# Side-chain edits in a minibinder against a cyclic nucleotide-binding domain protein

The target is a cyclic nucleotide-binding domain-containing protein from Hyphomicrobiales. The site addressed here is mostly helical, with contributions from strand and loop residues, and it mixes nonpolar side chains with several arginines.

Target sequence: MGLHDEIDPAIRRLAAGETLFAAGDETRGFFEVRTGRVRLMRFGADGRETALFTAGPGERFAEASLFAARYHCDAIALSDAMVACFPRAACLARLNDDAPARFDLTADLARQVMMLRSRLTLRDIRSARERVLAFLVAEAGDDGRTVAFGGSLREIASAIGLTPEAFYRTLARLESEGAIERKAGRIALT

Starting binder sequence: HIDIFSMNRAESQEVYDLLKEEYEYLSSMYEENGGFSAFSEQEADVYIALKYFFENGLFEKLFD

Predicted complex (target, then binder):
Amino acid sequence: MGLHDEIDPAIRRLAAGETLFAAGDETRGFFEVRTGRVRLMRFGADGRETALFTAGPGERFAEASLFAARYHCDAIALSDAMVACFPRAACLARLNDDAPARFDLTADLARQVMMLRSRLTLRDIRSARERVLAFLVAEAGDDGRTVAFGGSLREIASAIGLTPEAFYRTLARLESEGAIERKAGRIALT
Amino acid sequence: HIDIFSMNRAESQEVYDLLKEEYEYLSSMYEENGGFSAFSEQEADVYIALKYFFENGLFEKLFD
Repeated sequence: MGLHDEIDPAIRRLAAGETLFAAGDETRGFFEVRTGRVRLMRFGADGRETALFTAGPGERFAEASLFAARYHCDAIALSDAMVACFPRAACLARLNDDAPARFDLTADLARQVMMLRSRLTLRDIRSARERVLAFLVAEAGDDGRTVAFGGSLREIASAIGLTPEAFYRTLARLESEGAIERKAGRIALT
Repeated sequence: HIDIFSMNRAESQEVYDLLKEEYEYLSSMYEENGGFSAFSEQEADVYIALKYFFENGLFEKLFD
């Protein structure tokens, strides 16, 4: 279902190499390429710039950005290009005023969520809190609740799919809640 | 393909619960990682939309 139905777009002309929007820019709307090509890029979890895809004539992009005040990726023209911009305010007004449009977009979101969940093979434990607790239970020694660490906490974070910062924050939160106690080289479930 | 216009109440509740569960999961991931750095593109897009819909009450208008 297209939010762009019944919305008049503003046409934007771009020179090759021109930035249409950058991550952090205020969201103006989503776009459809009329001529030329536009490349979208974002930094991944490893800090590298990653090309997300290249949009050609008839293809749309940045639809999800409608729901955020700022873009989360960069868009750059690879060639001279013309794009149609569907203004954010008009798109959001339609969602707020048009129940059929909301239902269609909700169905699309549900499909995407089901796709994401079907792709989780090693991540049945999805929250950082629950993942860390499950790890501690699995690694506990003879008393069933104390884990001794021979390696760095950074290596453990990587092994369970967390950034070091997320792992450290989760440990601090668990400790403040009284769920664990930390001693030099040991973590004990309470 | 889901057609929420034709769903009965039990099916509507299942969809709402699915969306809310995912929103809570992605919100926790966003907070724990300090942003989108650990998100796939699809995860980021889904989280952004779910956040907007829940914060603006758009799902409540659709489900009992």

The binder has 64 residues and three helices. Each reported effect rests on a score for a predicted complex, so structures and outcomes alike are computed, not measured. Every trial is compared with the parent, the best design up to that point.

## Trial 1: Ile2Val and Glu31Val

Together, Ile2Val and Glu31Val are predicted to be neutral. At binder loop position 2, the shorter valine still reaches target Met114. Binder Glu31, in helix 1, only grazes target Arg169 and Arg173, so little is given up when valine makes no stable contact. The parent is unchanged.

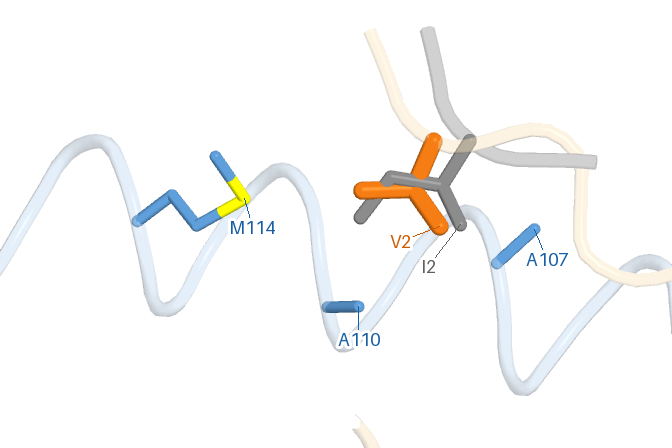
Binder Ile2Val near target Ala107, Ala110 and Met114, with the old side chain in gray, the new one in orange and target residues in blue. The close-ups each come from a single predicted structure, whose polar contacts are dashed; only those that persist from model to model count as bonds in the text.

## Trial 2: Ser27Thr

Ser27Thr leaves computed binding about the same. Neither side chain makes a lasting contact with the target from this helix 1 position, so the added methyl group probably has nothing to engage. The edit is not kept.

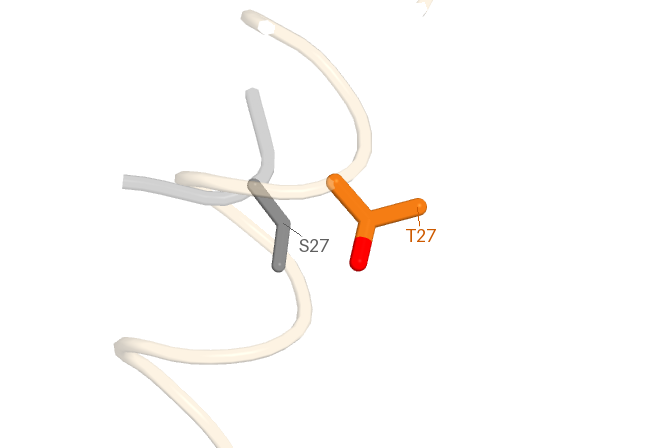
Binder Ser27Thr, with no target residue near enough to draw.

## Trial 3: Glu21Gly and Ala49Leu

The variant with Glu21Gly and Ala49Leu is inferior by the score. Glycine removes the salt bridge from binder helix 1 to target Arg117, and it generally destabilizes helices. In helix 2, leucine keeps alanine's contacts with target Phe67 and Leu109 and adds Leu105, but binder Tyr52 loses target Leu92. Either edit could be responsible, and both are dropped.

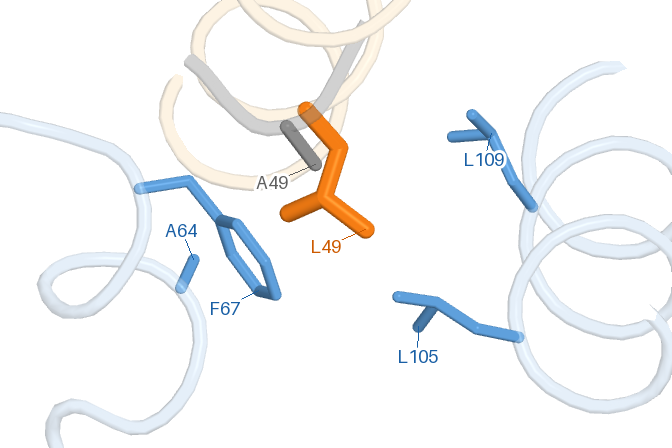
Binder Ala49Leu among target Ala64, Phe67, Leu105 and Leu109.

## Trial 4: Phe53His

With Phe53His, computed binding goes down. Both rings lie against target Phe67 and Leu105 from binder helix 2. Because these partners stay the same, the likely cause is polarity: histidine brings hydrogen-bonding nitrogens into a nonpolar patch that suits phenylalanine. The parent keeps Phe53.

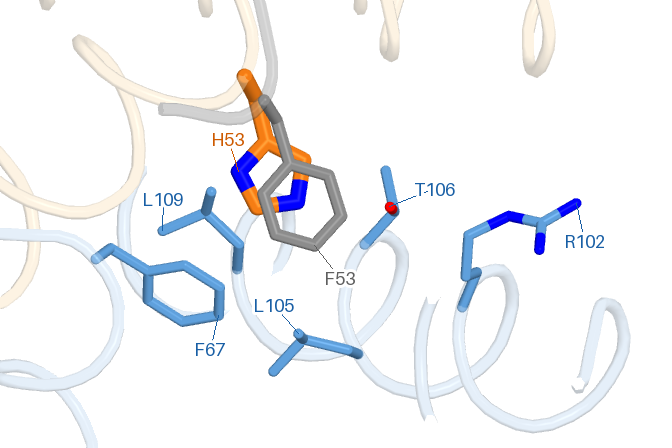
Binder Phe53His with target Phe67, Arg102, Leu105, Thr106 and Leu109.

## Trial 5: Ala44Ile

Ala44Ile comes out ahead in the prediction. Alanine in binder helix 2 scarcely reaches target His72, whereas isoleucine rests against both His72 and Arg42. The larger side chain plausibly fills spare room, although binder Ile48 gives up its own contact with target His72. This variant becomes the parent.

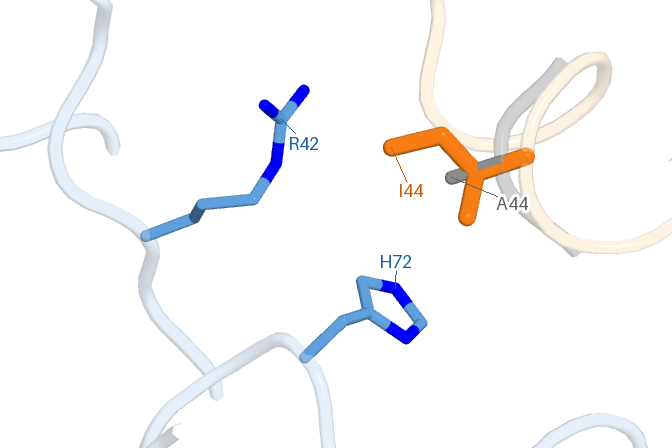
Binder Ala44Ile beside target Arg42 and His72.

## Trial 6: Val15Phe

Val15Phe is predicted to be deleterious. In binder helix 1, valine only brushes target Ala110, and phenylalanine makes fuller contact with it. Elsewhere, however, binder Leu19 loses target Leu109 and binder Gln42 loses its hydrogen bond to target Arg119. The ring may gain its contact by shifting the surrounding interface. Valine stays.

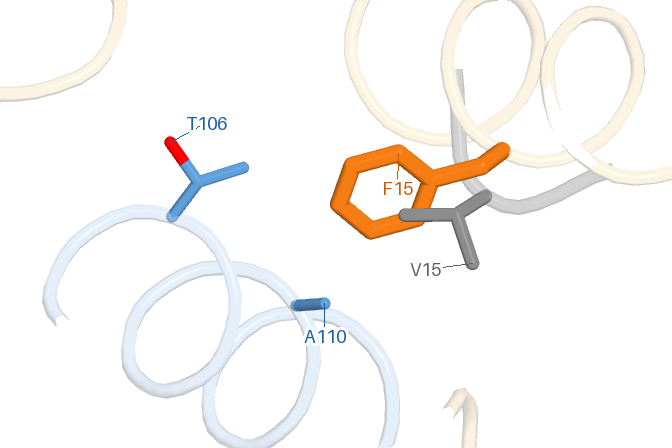
Binder Val15Phe near target Thr106 and Ala110.

## Trial 7: Glu22Asp and Leu62Met

Combining Glu22Asp with Leu62Met sends computed binding down. In binder helix 1, aspartate still touches target Val113 but, being one carbon shorter, lacks glutamate's salt bridge to target Arg117. In helix 3, methionine retains target Phe103 and Thr106 but loses Arg102. Binder Leu18 also parts from target Val113 and Arg117. The cost cannot be assigned to one edit, and neither is kept.

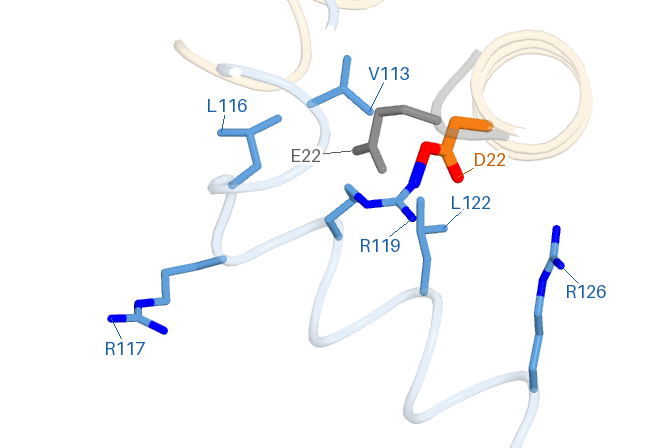
Binder Glu22Asp with target residues including Val113, Arg117 and Arg126.

## Trial 8: Glu41Tyr

Glu41Tyr is about level with the parent by the score. This helix 2 glutamate touches target Leu52, forms a salt bridge with target Arg42 and hydrogen-bonds to target His72. Tyrosine keeps only the Leu52 contact. Binder Asp45 and Ile48 pick up contacts with target His72, which may compensate. The parent retains glutamate.

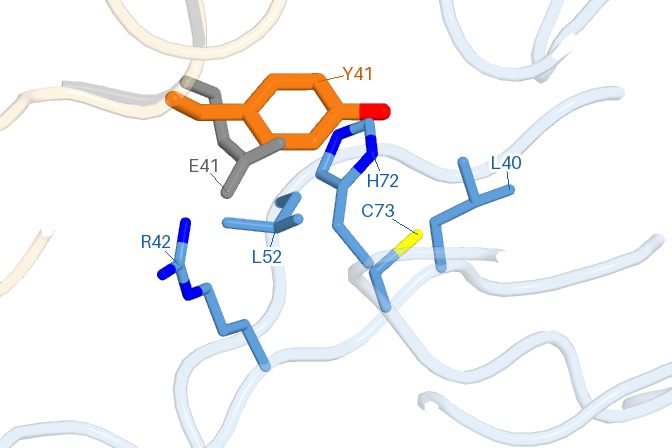
Binder Glu41Tyr with target Leu40, Arg42, Leu52, His72 and Cys73.

## Trial 9: Glu43Gln

Glu43Gln is superior by the score. Glutamine preserves the contact from binder helix 2 to target Leu116 but gives up a salt bridge to target Arg123, while binder Leu18 regains target Met114. These contacts do not clearly explain the gain, but they show that a modelled salt bridge need not be worth keeping. Gln43 joins Ile44 in the parent.

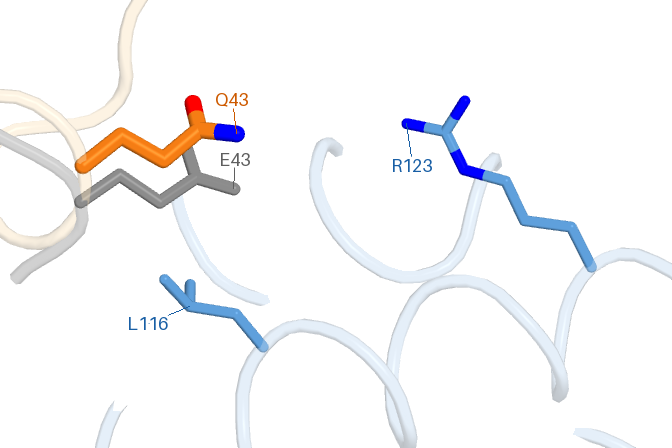
Binder Glu43Gln beside target Leu116 and Arg123.

## Trial 10: Val15Asn

Val15Asn comes out behind in the prediction. Valine lightly touches target Thr106 and Ala110, and asparagine settles against Ala110. Asparagine is polar and a poor helix former, which may count against it. Since phenylalanine also does worse, this binder position seems to suit a modest nonpolar side chain, and valine remains.

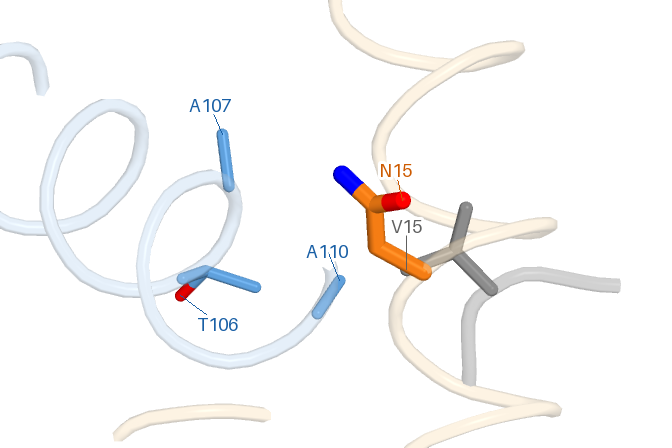
Binder Val15Asn near target Thr106, Ala107 and Ala110.

## Trial 11: Asp45Tyr

Computed binding goes down with Asp45Tyr. Aspartate in binder helix 2 contacts target Ala64. Tyrosine keeps that contact, reaches target Leu109 and Gln112, and hydrogen-bonds to target Asp108. Meanwhile binder Ile48 shifts from target Ala64 to Phe67. The added bulk or the lost charge may outweigh the new contacts, and the edit is discarded.

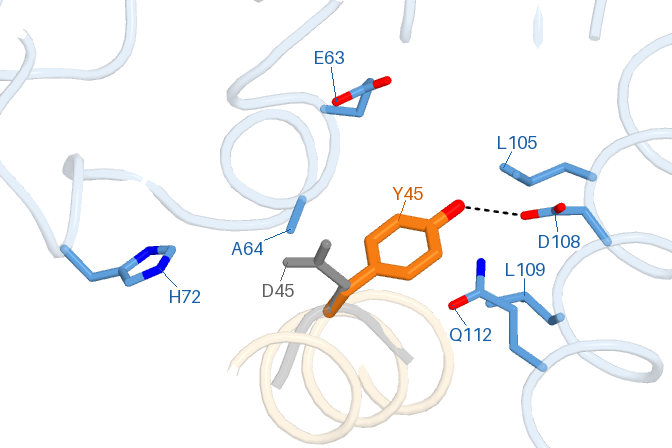
Binder Asp45Tyr with target residues including Ala64, Asp108, Leu109 and Gln112.

## Trial 12: Asp45Phe

Asp45Phe is inferior to the parent by the score. Phenylalanine adds target Met1, Leu109 and Gln112 to the Ala64 contact, and binder Ile48 shifts just as it does with tyrosine. Both rings do worse, so the tyrosine hydroxyl is unlikely to be the cause. A preference for small size or negative charge fits both results. Aspartate is retained.

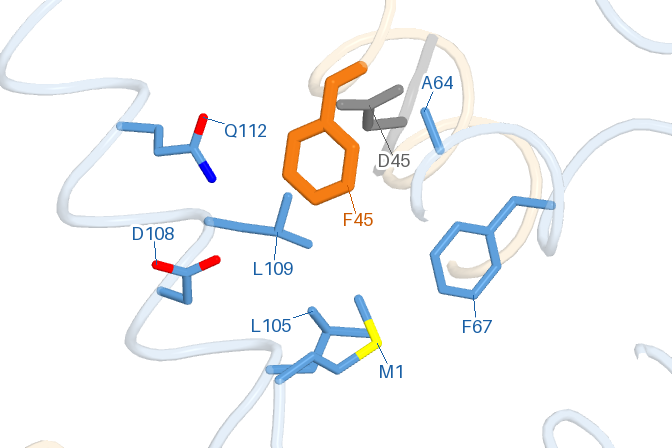
Binder Asp45Phe with target residues including Met1, Ala64, Leu109 and Gln112.

## Trial 13: Ile44Met and Lys61Arg

The pair Ile44Met and Lys61Arg is predicted to be neutral. Methionine meets target His72 as isoleucine does. In binder helix 3, arginine keeps lysine's contact with target Arg102 and adds hydrogen bonds, including one to the backbone of target Asn96. It also brings positive charge close to that target arginine, so attraction and repulsion may cancel. Neither edit is carried forward.

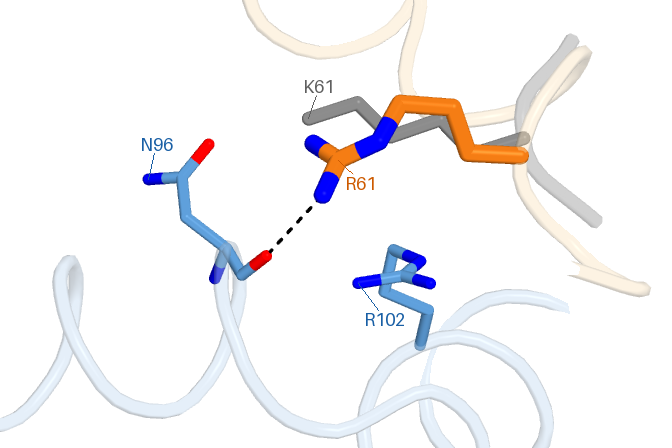
Binder Lys61Arg beside target Asn96 and Arg102.

## Trial 14: Gln42Val

In the prediction, Gln42Val falls behind the parent. Both side chains contact target Leu116 from binder helix 2, and nothing changes elsewhere, so the contacts offer no explanation. Valine's lower helix propensity is one possibility. Another is that it cannot make the hydrogen bond to target Arg119 that glutamine forms in some variants. Glutamine stays.

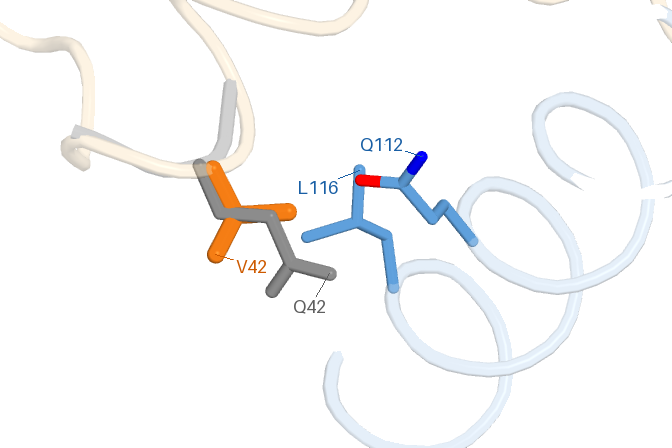
Binder Gln42Val near target Gln112 and Leu116, with the old binder laid onto the new pose.

## Trial 15: Ser12Arg and Ile48Leu

With Ser12Arg and Ile48Leu, computed binding goes up. Serine in binder helix 1 has no stable partner, whereas arginine is long enough to lie against target Phe103. In helix 2, leucine contacts target Ala68 where isoleucine contacts Ala64. Binder Ile2 also gains target Ala107 and Ala110, and binder Tyr25 gains target Leu120, although binder Ile44 loses target His72. The benefit may reflect a wider adjustment of the interface and cannot be credited to either edit alone. Both are kept.

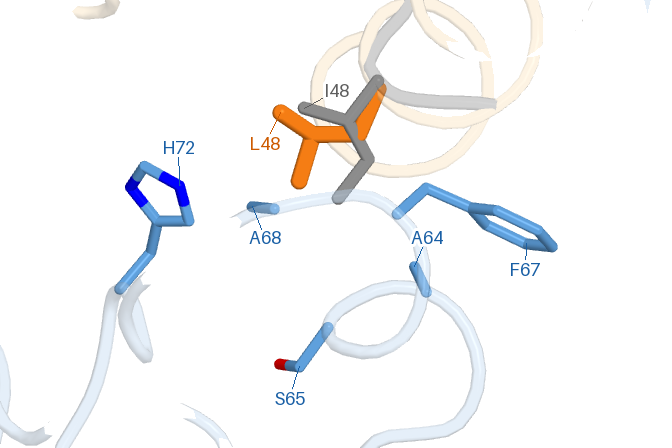
Binder Ile48Leu with target Ala64, Ser65, Phe67, Ala68 and His72.

## The design with Ser12Arg, Glu43Gln, Ala44Ile and Ile48Leu

The best design in the series carries these four edits. It is far superior to the starting binder by the score, and its interface is predicted with confidence.

Final binder sequence: HIDIFSMNRAERQEVYDLLKEEYEYLSSMYEENGGFSAFSEQQIDVYLALKYFFENGLFEKLFD

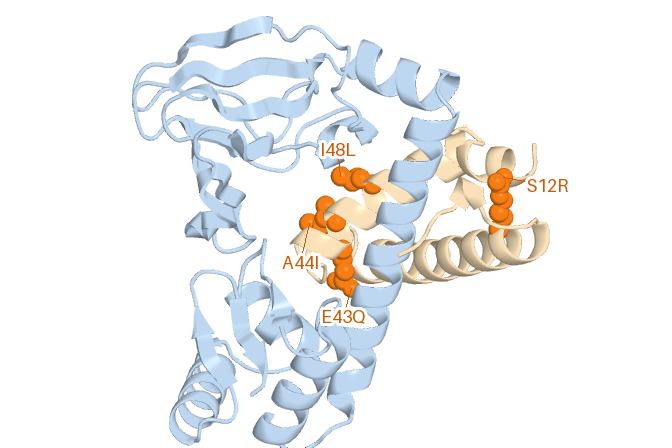
The whole final complex, with the target in pale blue, the binder in pale orange and side chains that differ from the start as orange spheres.

## What the target wants from a binder

The predictions favor a largely nonpolar interface. Binder Ile2, Ile4, Leu18, Leu19, Phe59 and Leu62 cover the target's helical surface from Phe103 to Arg117. Binder Ala49, Tyr52 and Phe53 gather around target Phe67, with phenylalanine preferred to histidine at 53. Binder Gln42, Gln43 and Val46 meet target Leu116, and glutamine is favored over valine at 42 and over glutamate at 43.

Binder position 44 does better with isoleucine than alanine, although its contacts do not persist in the final model. Arg12 and Leu48 are favored as a pair. Binder Glu21 retains its salt bridge to target Arg117 and Glu22 lies against target Val113, but the case for keeping these glutamates rests on paired edits.

The predictions argue against aromatic rings in place of binder Asp45, and against a bulky or polar replacement for binder Val15. At both positions, the side chains that touch the target more extensively give lower computed binding.